# A nanobody against a DprA winged helix domain

## The starting interface

The starting design was a 122-residue nanobody directed at a DprA winged helix domain-containing protein from Symbiobacterium thermophilum.

Target sequence: MTADLNAVRLEAALYFQRNPFARETPESLALRLGRPETLVEPALGQLVELQVLERRGRLYRYCRPYVAPAWDEAPSTR

Starting nanobody: QVQLVESGGGLVQAGASLRLSCAASGSGLGAGFYRMGWYRQAPGKQRELVAAISSVGDKTNYADSVKGRFTISRDRAKNMVYLQMNSLKPEDTAVYYCNFLGLSLSGLFTSWGQGTQVTVSS

Numbering runs sequentially along each chain, without an antibody scheme. All structures and outcomes here are computed predictions, not laboratory measurements.

In CDR1, Phe33 lay against the target's Ala13, Leu14, Gln17 and Val52, while Arg35 hydrogen-bonded to the backbone of target Glu49. In CDR2, Ser54 and Lys59 hydrogen-bonded to target Gln51, Lys59 formed a salt bridge with target Glu54, and Val56 met target Val52, Tyr62 and Cys63. CDR3 spread Leu101, Leu103, Leu105 and Leu108 over the target's helical Arg9, Leu10 and Leu50, with the Ser106 backbone bonded to target Asn6.

Each step modified the incumbent, the best design up to that point, and was judged against it. Substitutions are always in the nanobody.

## CDR2 and the target's Tyr62 to Pro65 stretch

Step 1 put phenylalanine in place of Gly57, and predicted affinity improved. Glycine had only grazed target Cys63, Arg64 and Pro65, whereas the ring lay against them and Tyr62, displacing Val56 and Lys59 as partners of Cys63. It probably helped by covering a largely nonpolar surface that glycine left open. This design became the incumbent.

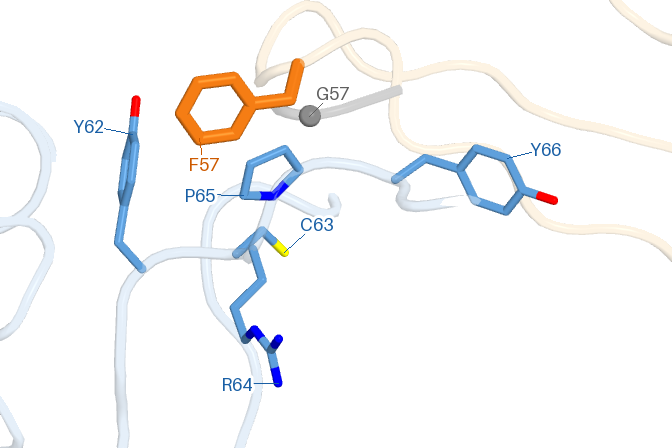
Phenylalanine in place of Gly57 beside target Tyr62 to Tyr66, with the old residue gray, the new one orange and the target's residues blue. The close-ups each come from a single predicted structure, whose polar contacts are dashed; the text follows the consensus of the predictions, so the two can differ.

When step 2 introduced serine in place of Gly30, proline in place of Gly32 and alanine in place of Ser54, the modelled complex was tighter. Ser30 made no lasting contact, Pro32 brushed target Leu10, and Ala54 stayed against target Gln51 without serine's hydrogen bond. These contacts do not explain the gain, though replacing glycines may have stiffened CDR1. All three substitutions were carried forward.

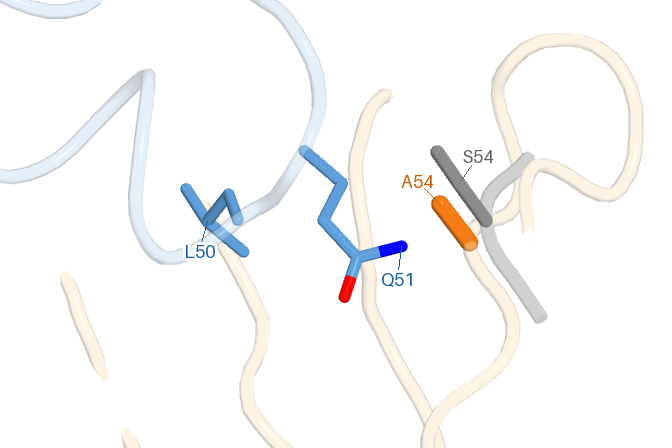
Alanine in place of Ser54, near target Leu50 and Gln51.

## The helical face and the neighboring strand

In step 3, our calculations indicated that tyrosine in place of Phe33, proline in place of Ala52, leucine in place of Gly102 and phenylalanine in place of Leu103 strongly disfavored complex formation. No reliable pose emerged. Phe33, by then also touching target Leu10, and Leu103 had both occupied hydrophobic surface, so extra bulk may have crowded it. Proline could also have distorted CDR2. The incumbent stood.

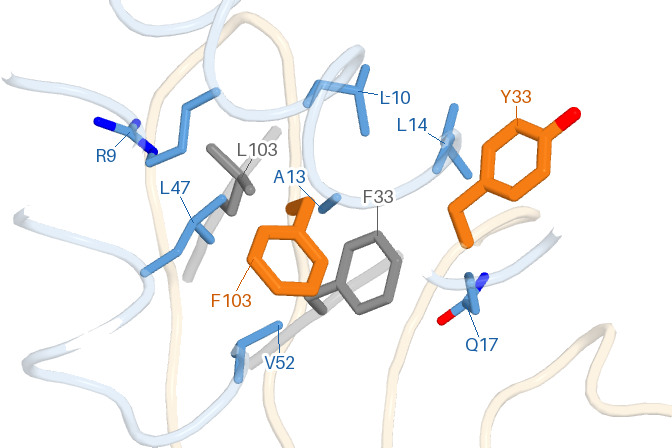
Phenylalanine in place of Leu103 and tyrosine in place of Phe33, with target Arg9, Leu10, Ala13, Leu14, Gln17, Leu47 and Val52.

Step 4 placed tyrosine at Val56, glutamine at Phe57 and glutamine at Asn61. Predicted affinity was severely compromised, and the nanobody could not be placed with confidence. Val56 had fitted against target Val52 and Tyr62, where tyrosine might be too large, and glutamine removed the ring added in step 1. Asn61 had only skimmed target Gln51. Nothing was kept.

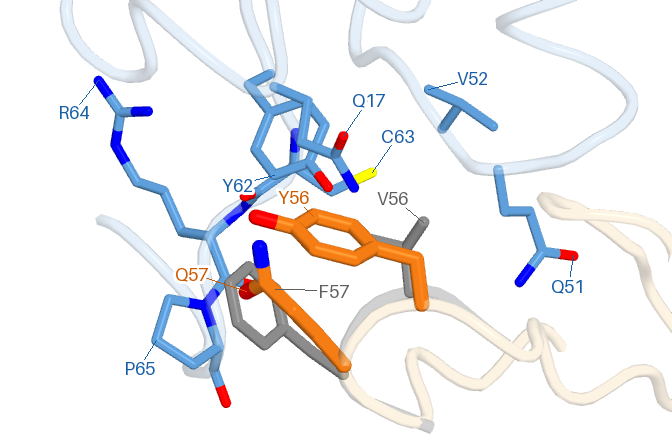
Glutamine in place of Phe57 and tyrosine in place of Val56, overlaid on the earlier pose near target Val52 and Tyr62 to Pro65.

With methionine in place of Phe33, aspartate in place of Leu101, isoleucine in place of Leu103 and threonine in place of Gly107, the step 5 complex was predicted to be far weaker. It had no dependable pose and was dropped. Leu101 had rested on target Glu49 and Leu50, where aspartate would face a like charge and a hydrophobic side chain. That is a plausible cause, though not an isolated one.

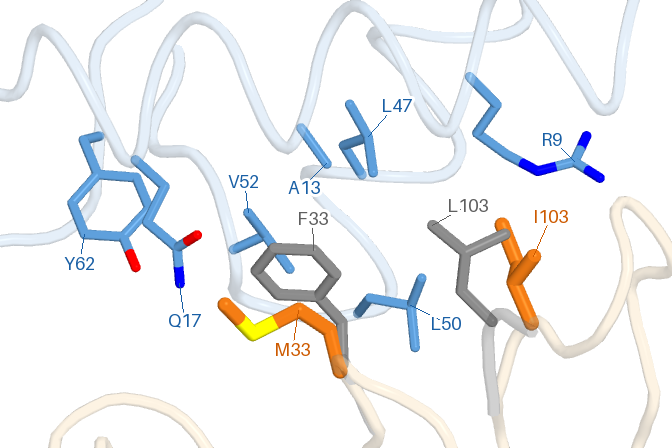
Methionine in place of Phe33 and isoleucine in place of Leu103, overlaid on the earlier pose near target Arg9, Ala13, Gln17, Leu50 and Val52.

For step 6, calculations indicated that isoleucine in place of Val56, methionine in place of Leu103, serine in place of Leu105 and asparagine in place of Ser106 disfavored binding. Met103 kept leucine's partners, and Asn106 kept the backbone bond to target Asn6. However, Ile56 exchanged target Val52 for Cys63, Ser105 hardly reached target Leu10, and Phe33 lost target Leu14 and Gln17. Looser packing may explain why the incumbent prevailed.

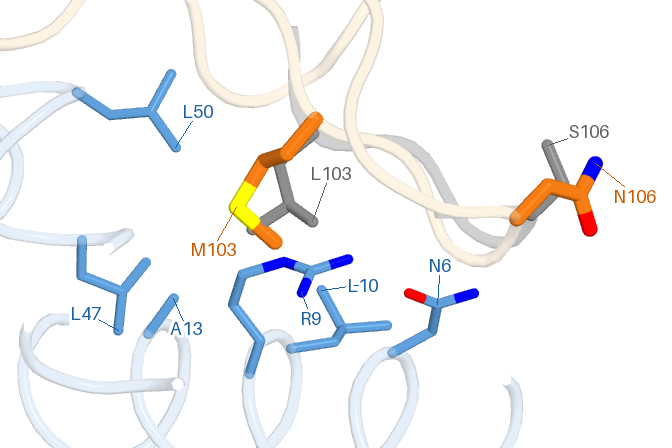
Methionine in place of Leu103 and asparagine in place of Ser106, with target Asn6, Arg9, Leu10 and Leu50.

Step 7 used leucine in place of Arg35, leucine in place of Ser106 and glutamate in place of Leu108. Predicted affinity fell sharply, and the variant was rejected. The pose shifted: Leu35 met target Val52 and could not reproduce arginine's bond to the Glu49 backbone, while Leu105 took over the bond to target Asn6. Glu108 gained a salt bridge with target Arg9 but gave up Gln46 and Leu50. That ion pair apparently could not offset the losses, which extended into CDR2.

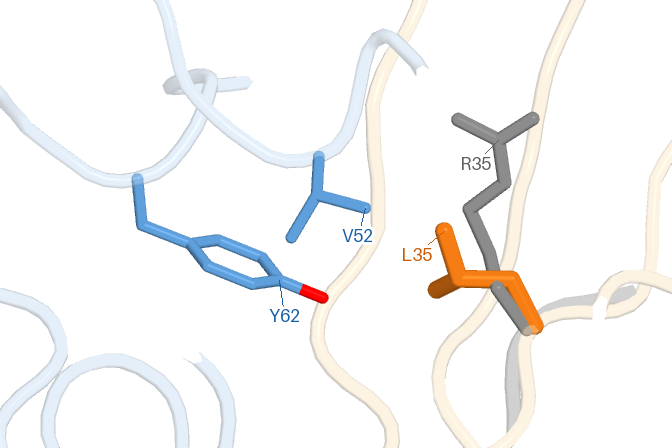
Leucine in place of Arg35 near target Val52 and Tyr62, with the old binder laid onto the new pose.

When step 8 brought in leucine for Phe57, valine for Leu105 and leucine for Gly107, the computed complex was much weaker. No convincing pose was found, and the incumbent remained. Leucine lacks the flat face that Phe57 had offered target Tyr62 through Pro65. Gly107, near target Asn6 and Arg9, may also have had little room for a side chain.

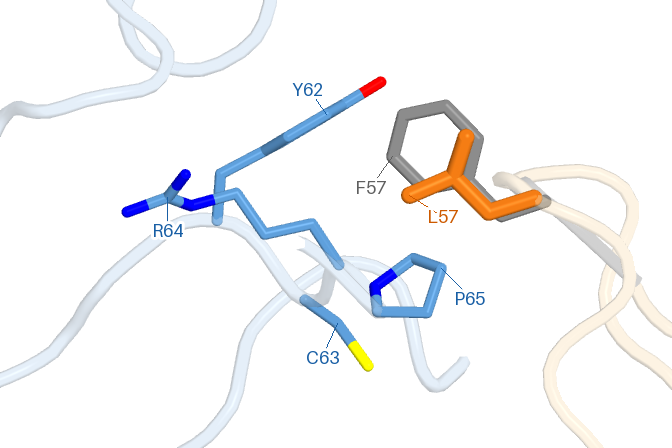
Leucine in place of Phe57, with target Tyr62, Cys63, Arg64 and Pro65.

Calculations for step 9 indicated that histidine in place of Tyr34, tyrosine in place of Phe57 and arginine in place of Leu105 were together roughly neutral. His34 remained marginal to target Leu50, Tyr57 preserved phenylalanine's contacts, and Arg105 still lay against target Leu10, presumably through its aliphatic stem. This suggested that either ring could serve at position 57. With no gain, the incumbent was retained.

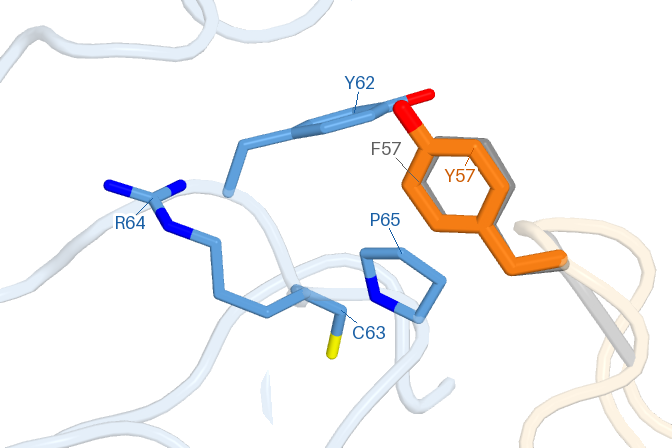
Tyrosine in place of Phe57, with target Tyr62, Cys63, Arg64 and Pro65.

## CDR3 and the surface around target Leu50

Step 10 combined serine in place of Asn61, tryptophan in place of Leu101, threonine in place of Leu105 and phenylalanine in place of Leu108. Predicted affinity improved. Ser61 hydrogen-bonded to target Gln51, which asparagine had only skimmed. Trp101 covered target Glu49 and Leu50, Thr105 stayed on target Leu10, and Phe108 held target Arg9 and Gln46 while releasing Leu50. The new bond and the broader rings could each have contributed. This became the incumbent.

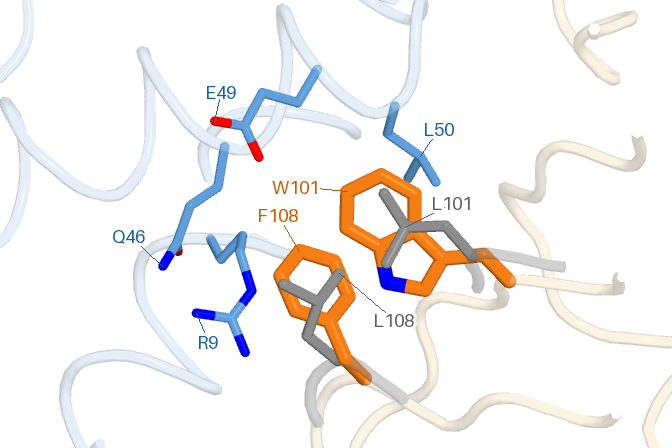
Phenylalanine in place of Leu108 and tryptophan in place of Leu101, with target Arg9, Gln46, Glu49 and Leu50.

When step 11 restored leucine in place of Trp101, the modelled complex was weaker. Leucine touched the same target residues, but Phe108 slid from target Gln46 toward Leu50, and Ser106 lost its bond to target Asn6. This lone substitution showed that tryptophan mattered to the prediction, perhaps because its bulk held the rest of CDR3 in position. Trp101 stayed.

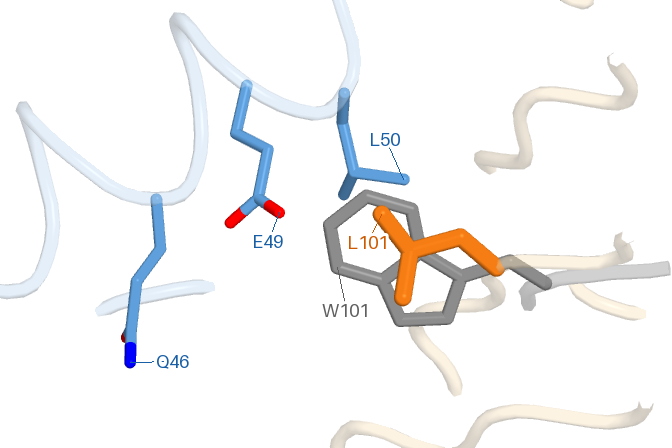
Leucine in place of Trp101, with target Gln46, Glu49 and Leu50.

In step 12, our calculations indicated that tryptophan in place of Phe108 strongly disfavored the complex. No credible pose remained. Phenylalanine had fitted against target Arg9 and Gln46, and the larger indole probably exceeded the space there. Phe108 was kept.

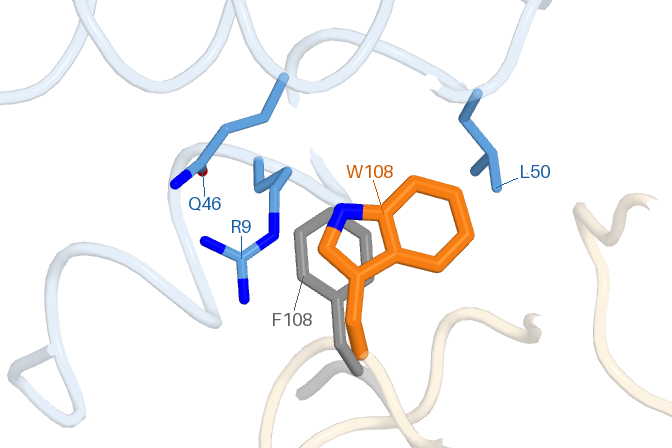
Tryptophan in place of Phe108, overlaid on the earlier pose near target Arg9, Gln46 and Leu50.

## Across the three loops

Step 13 put leucine in place of Phe33, glycine in place of Ala52, glutamate in place of Thr105 and glutamine in place of Ser106. Predicted affinity dropped steeply, leaving no trustworthy pose, and the variant was discarded. Leucine may have been too small to span target Leu10 through Gln17 and Val52, while Glu105 would bring a charge beside Leu10. Their effects could not be separated.

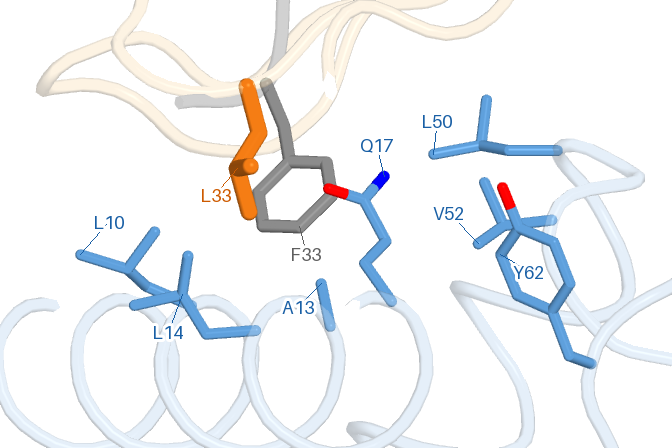
Leucine in place of Phe33, with target Leu10, Ala13, Leu14, Gln17 and Val52.

With isoleucine in place of Phe57, tyrosine in place of Ser61 and asparagine in place of Ser106, the step 14 complex was predicted to be far weaker. The nanobody moved, leaving Ile57 grazing target Gln17 and Tyr61 grazing target Tyr66. The bonds from position 61 to target Gln51, position 106 to Asn6 and Arg35 to Glu49 all disappeared. New contacts, including Trp101 with target Val52, apparently did not compensate, and the incumbent stood.

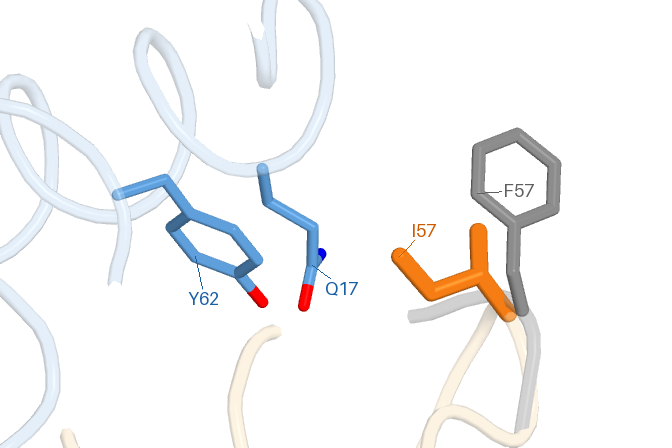
Isoleucine in place of Phe57 near target Gln17 and Tyr62, with the old binder laid onto the new pose.

For step 15, calculations indicated that leucine in place of Thr60, glutamate in place of Leu103 and phenylalanine in place of Thr105 heavily disfavored binding. The pose was unresolved and nothing was carried forward. Thr60 had been peripheral, but Leu103 had sat against target Arg9, Leu10 and Leu50. Burying a carboxylate between those leucines would probably be costly, even with arginine nearby.

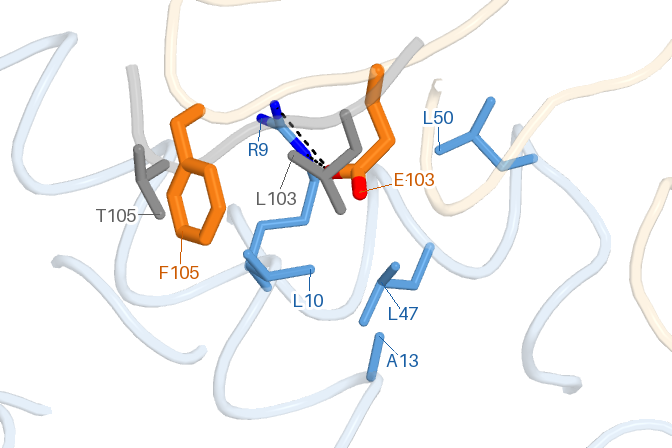
Glutamate in place of Leu103 and phenylalanine in place of Thr105, with target Arg9, Leu10, Ala13, Leu47 and Leu50.

Step 16 reverted Pro32 and Phe57 to glycine, Ser61 to asparagine and Trp101 to leucine. Predicted affinity was greatly compromised. Neither glycine held a contact, Asn61 lacked the bond to target Gln51, Phe33 lost target Leu10, and Lys59 lost a bond it had acquired to the target's Arg64 backbone. Leu101 still met target Glu49 and Leu50. The result agreed with steps 1 and 11, and the incumbent was unchanged.

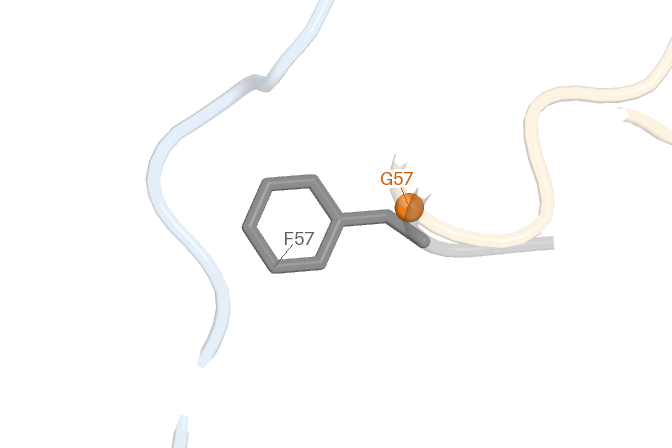
Glycine in place of Phe57, with the old binder laid onto the new pose and no target residue close enough to draw.

When step 17 introduced arginine in place of Ser61, phenylalanine in place of Leu103 and tyrosine in place of Phe108, the computed complex was much weaker. Phe103 additionally reached target Leu47, and Arg35 gained a bond to target Gln51. But Arg61 lost serine's bond to Gln51, Tyr108 lost target Gln46, and Ser106 let go of target Asn6. The larger side chains may have pushed CDR3 out of position. The variant was set aside.

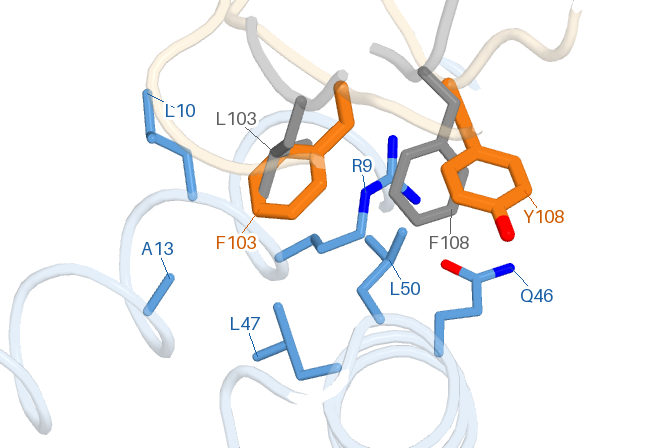
Phenylalanine in place of Leu103 and tyrosine in place of Phe108, with target Arg9, Leu10, Gln46, Leu47 and Leu50.

Calculations for step 18 indicated that serine in place of Ala31, glycine in place of Phe57, and leucine in place of both Trp101 and Phe108 disfavored complex formation. Ser31 stayed clear of the target, and Gly57 merely brushed target Pro65. Leu101 kept its partners and Leu108 regained target Leu50, but Leu103 lost that residue and Phe33 lost target Leu10. Removing the rings at 57 and 101 plausibly accounted for the decline. The incumbent held.

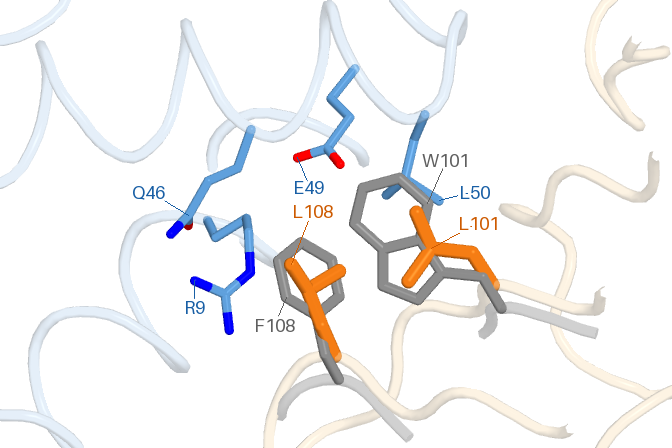
Leucine in place of both Phe108 and Trp101, with target Arg9, Gln46, Glu49 and Leu50.

Step 19 placed tyrosine at Phe33, aspartate at Arg35, tyrosine at Phe57 and serine at Gly107. Predicted affinity was severely compromised, with no reliable pose, and the variant was not adopted. Tyr57 had been tolerated in step 9, so suspicion fell elsewhere. Aspartate could not replace arginine's bond to the target's Glu49 backbone and might repel that residue's side chain.

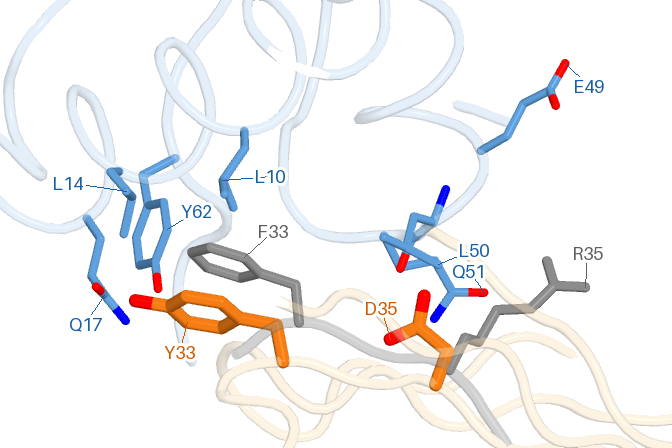
Tyrosine in place of Phe33 and aspartate in place of Arg35, overlaid on the earlier pose near target Leu10, Leu14, Gln17 and Glu49 to Gln51.

## The assembled interface

The best design was that of step 10, which included the substitutions from steps 1 and 2. Its modelled interface was confident, and its predicted binding was far better than the starting design's.

Final nanobody: QVQLVESGGGLVQAGASLRLSCAASGSGLSAPFYRMGWYRQAPGKQRELVAAIASVFDKTSYADSVKGRFTISRDRAKNMVYLQMNSLKPEDTAVYYCNFWGLSTSGFFTSWGQGTQVTVSS

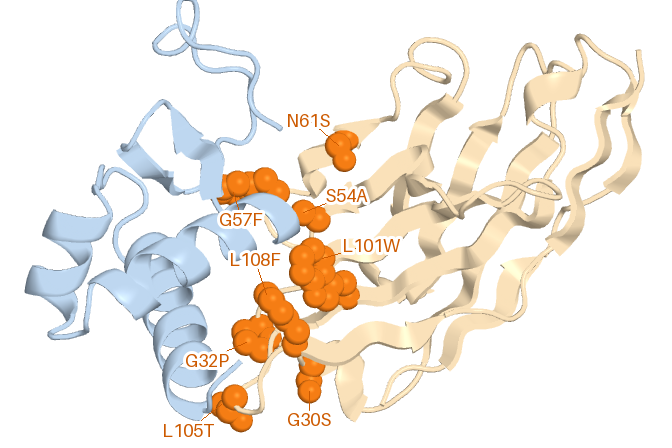
The final complex, with the target pale blue, the binder pale orange and side chains that differ from the start as orange spheres.

The predictions favored an aromatic ring at binder position 57, over target Tyr62, Cys63 and Pro65, and tryptophan at 101, over target Glu49 and Leu50. Single substitutions supported both. At 108, against target Arg9 and Gln46, they favored phenylalanine over the larger tryptophan.

The rest of the interface was supported only by combined changes. The best models kept Phe33, Val56 and Leu103 on the target's hydrophobic surface, with Arg35 bonded to the target's Glu49 backbone and Lys59 paired with target Glu54. Small residues lay beside target Gln51 at binder positions 54 and 61, the latter a hydrogen-bonding serine. The backbone at 106 bonded to target Asn6, while 105 accepted leucine, arginine or threonine against target Leu10.

Overall, the predictions favored close-fitting nonpolar packing edged by hydrogen bonds. They argued against losing the ring at 33 or 57, enlarging Phe108 or Gly107, and placing acidic side chains at 35, 101, 103, 105 or 108, although most of those changes were never tested alone.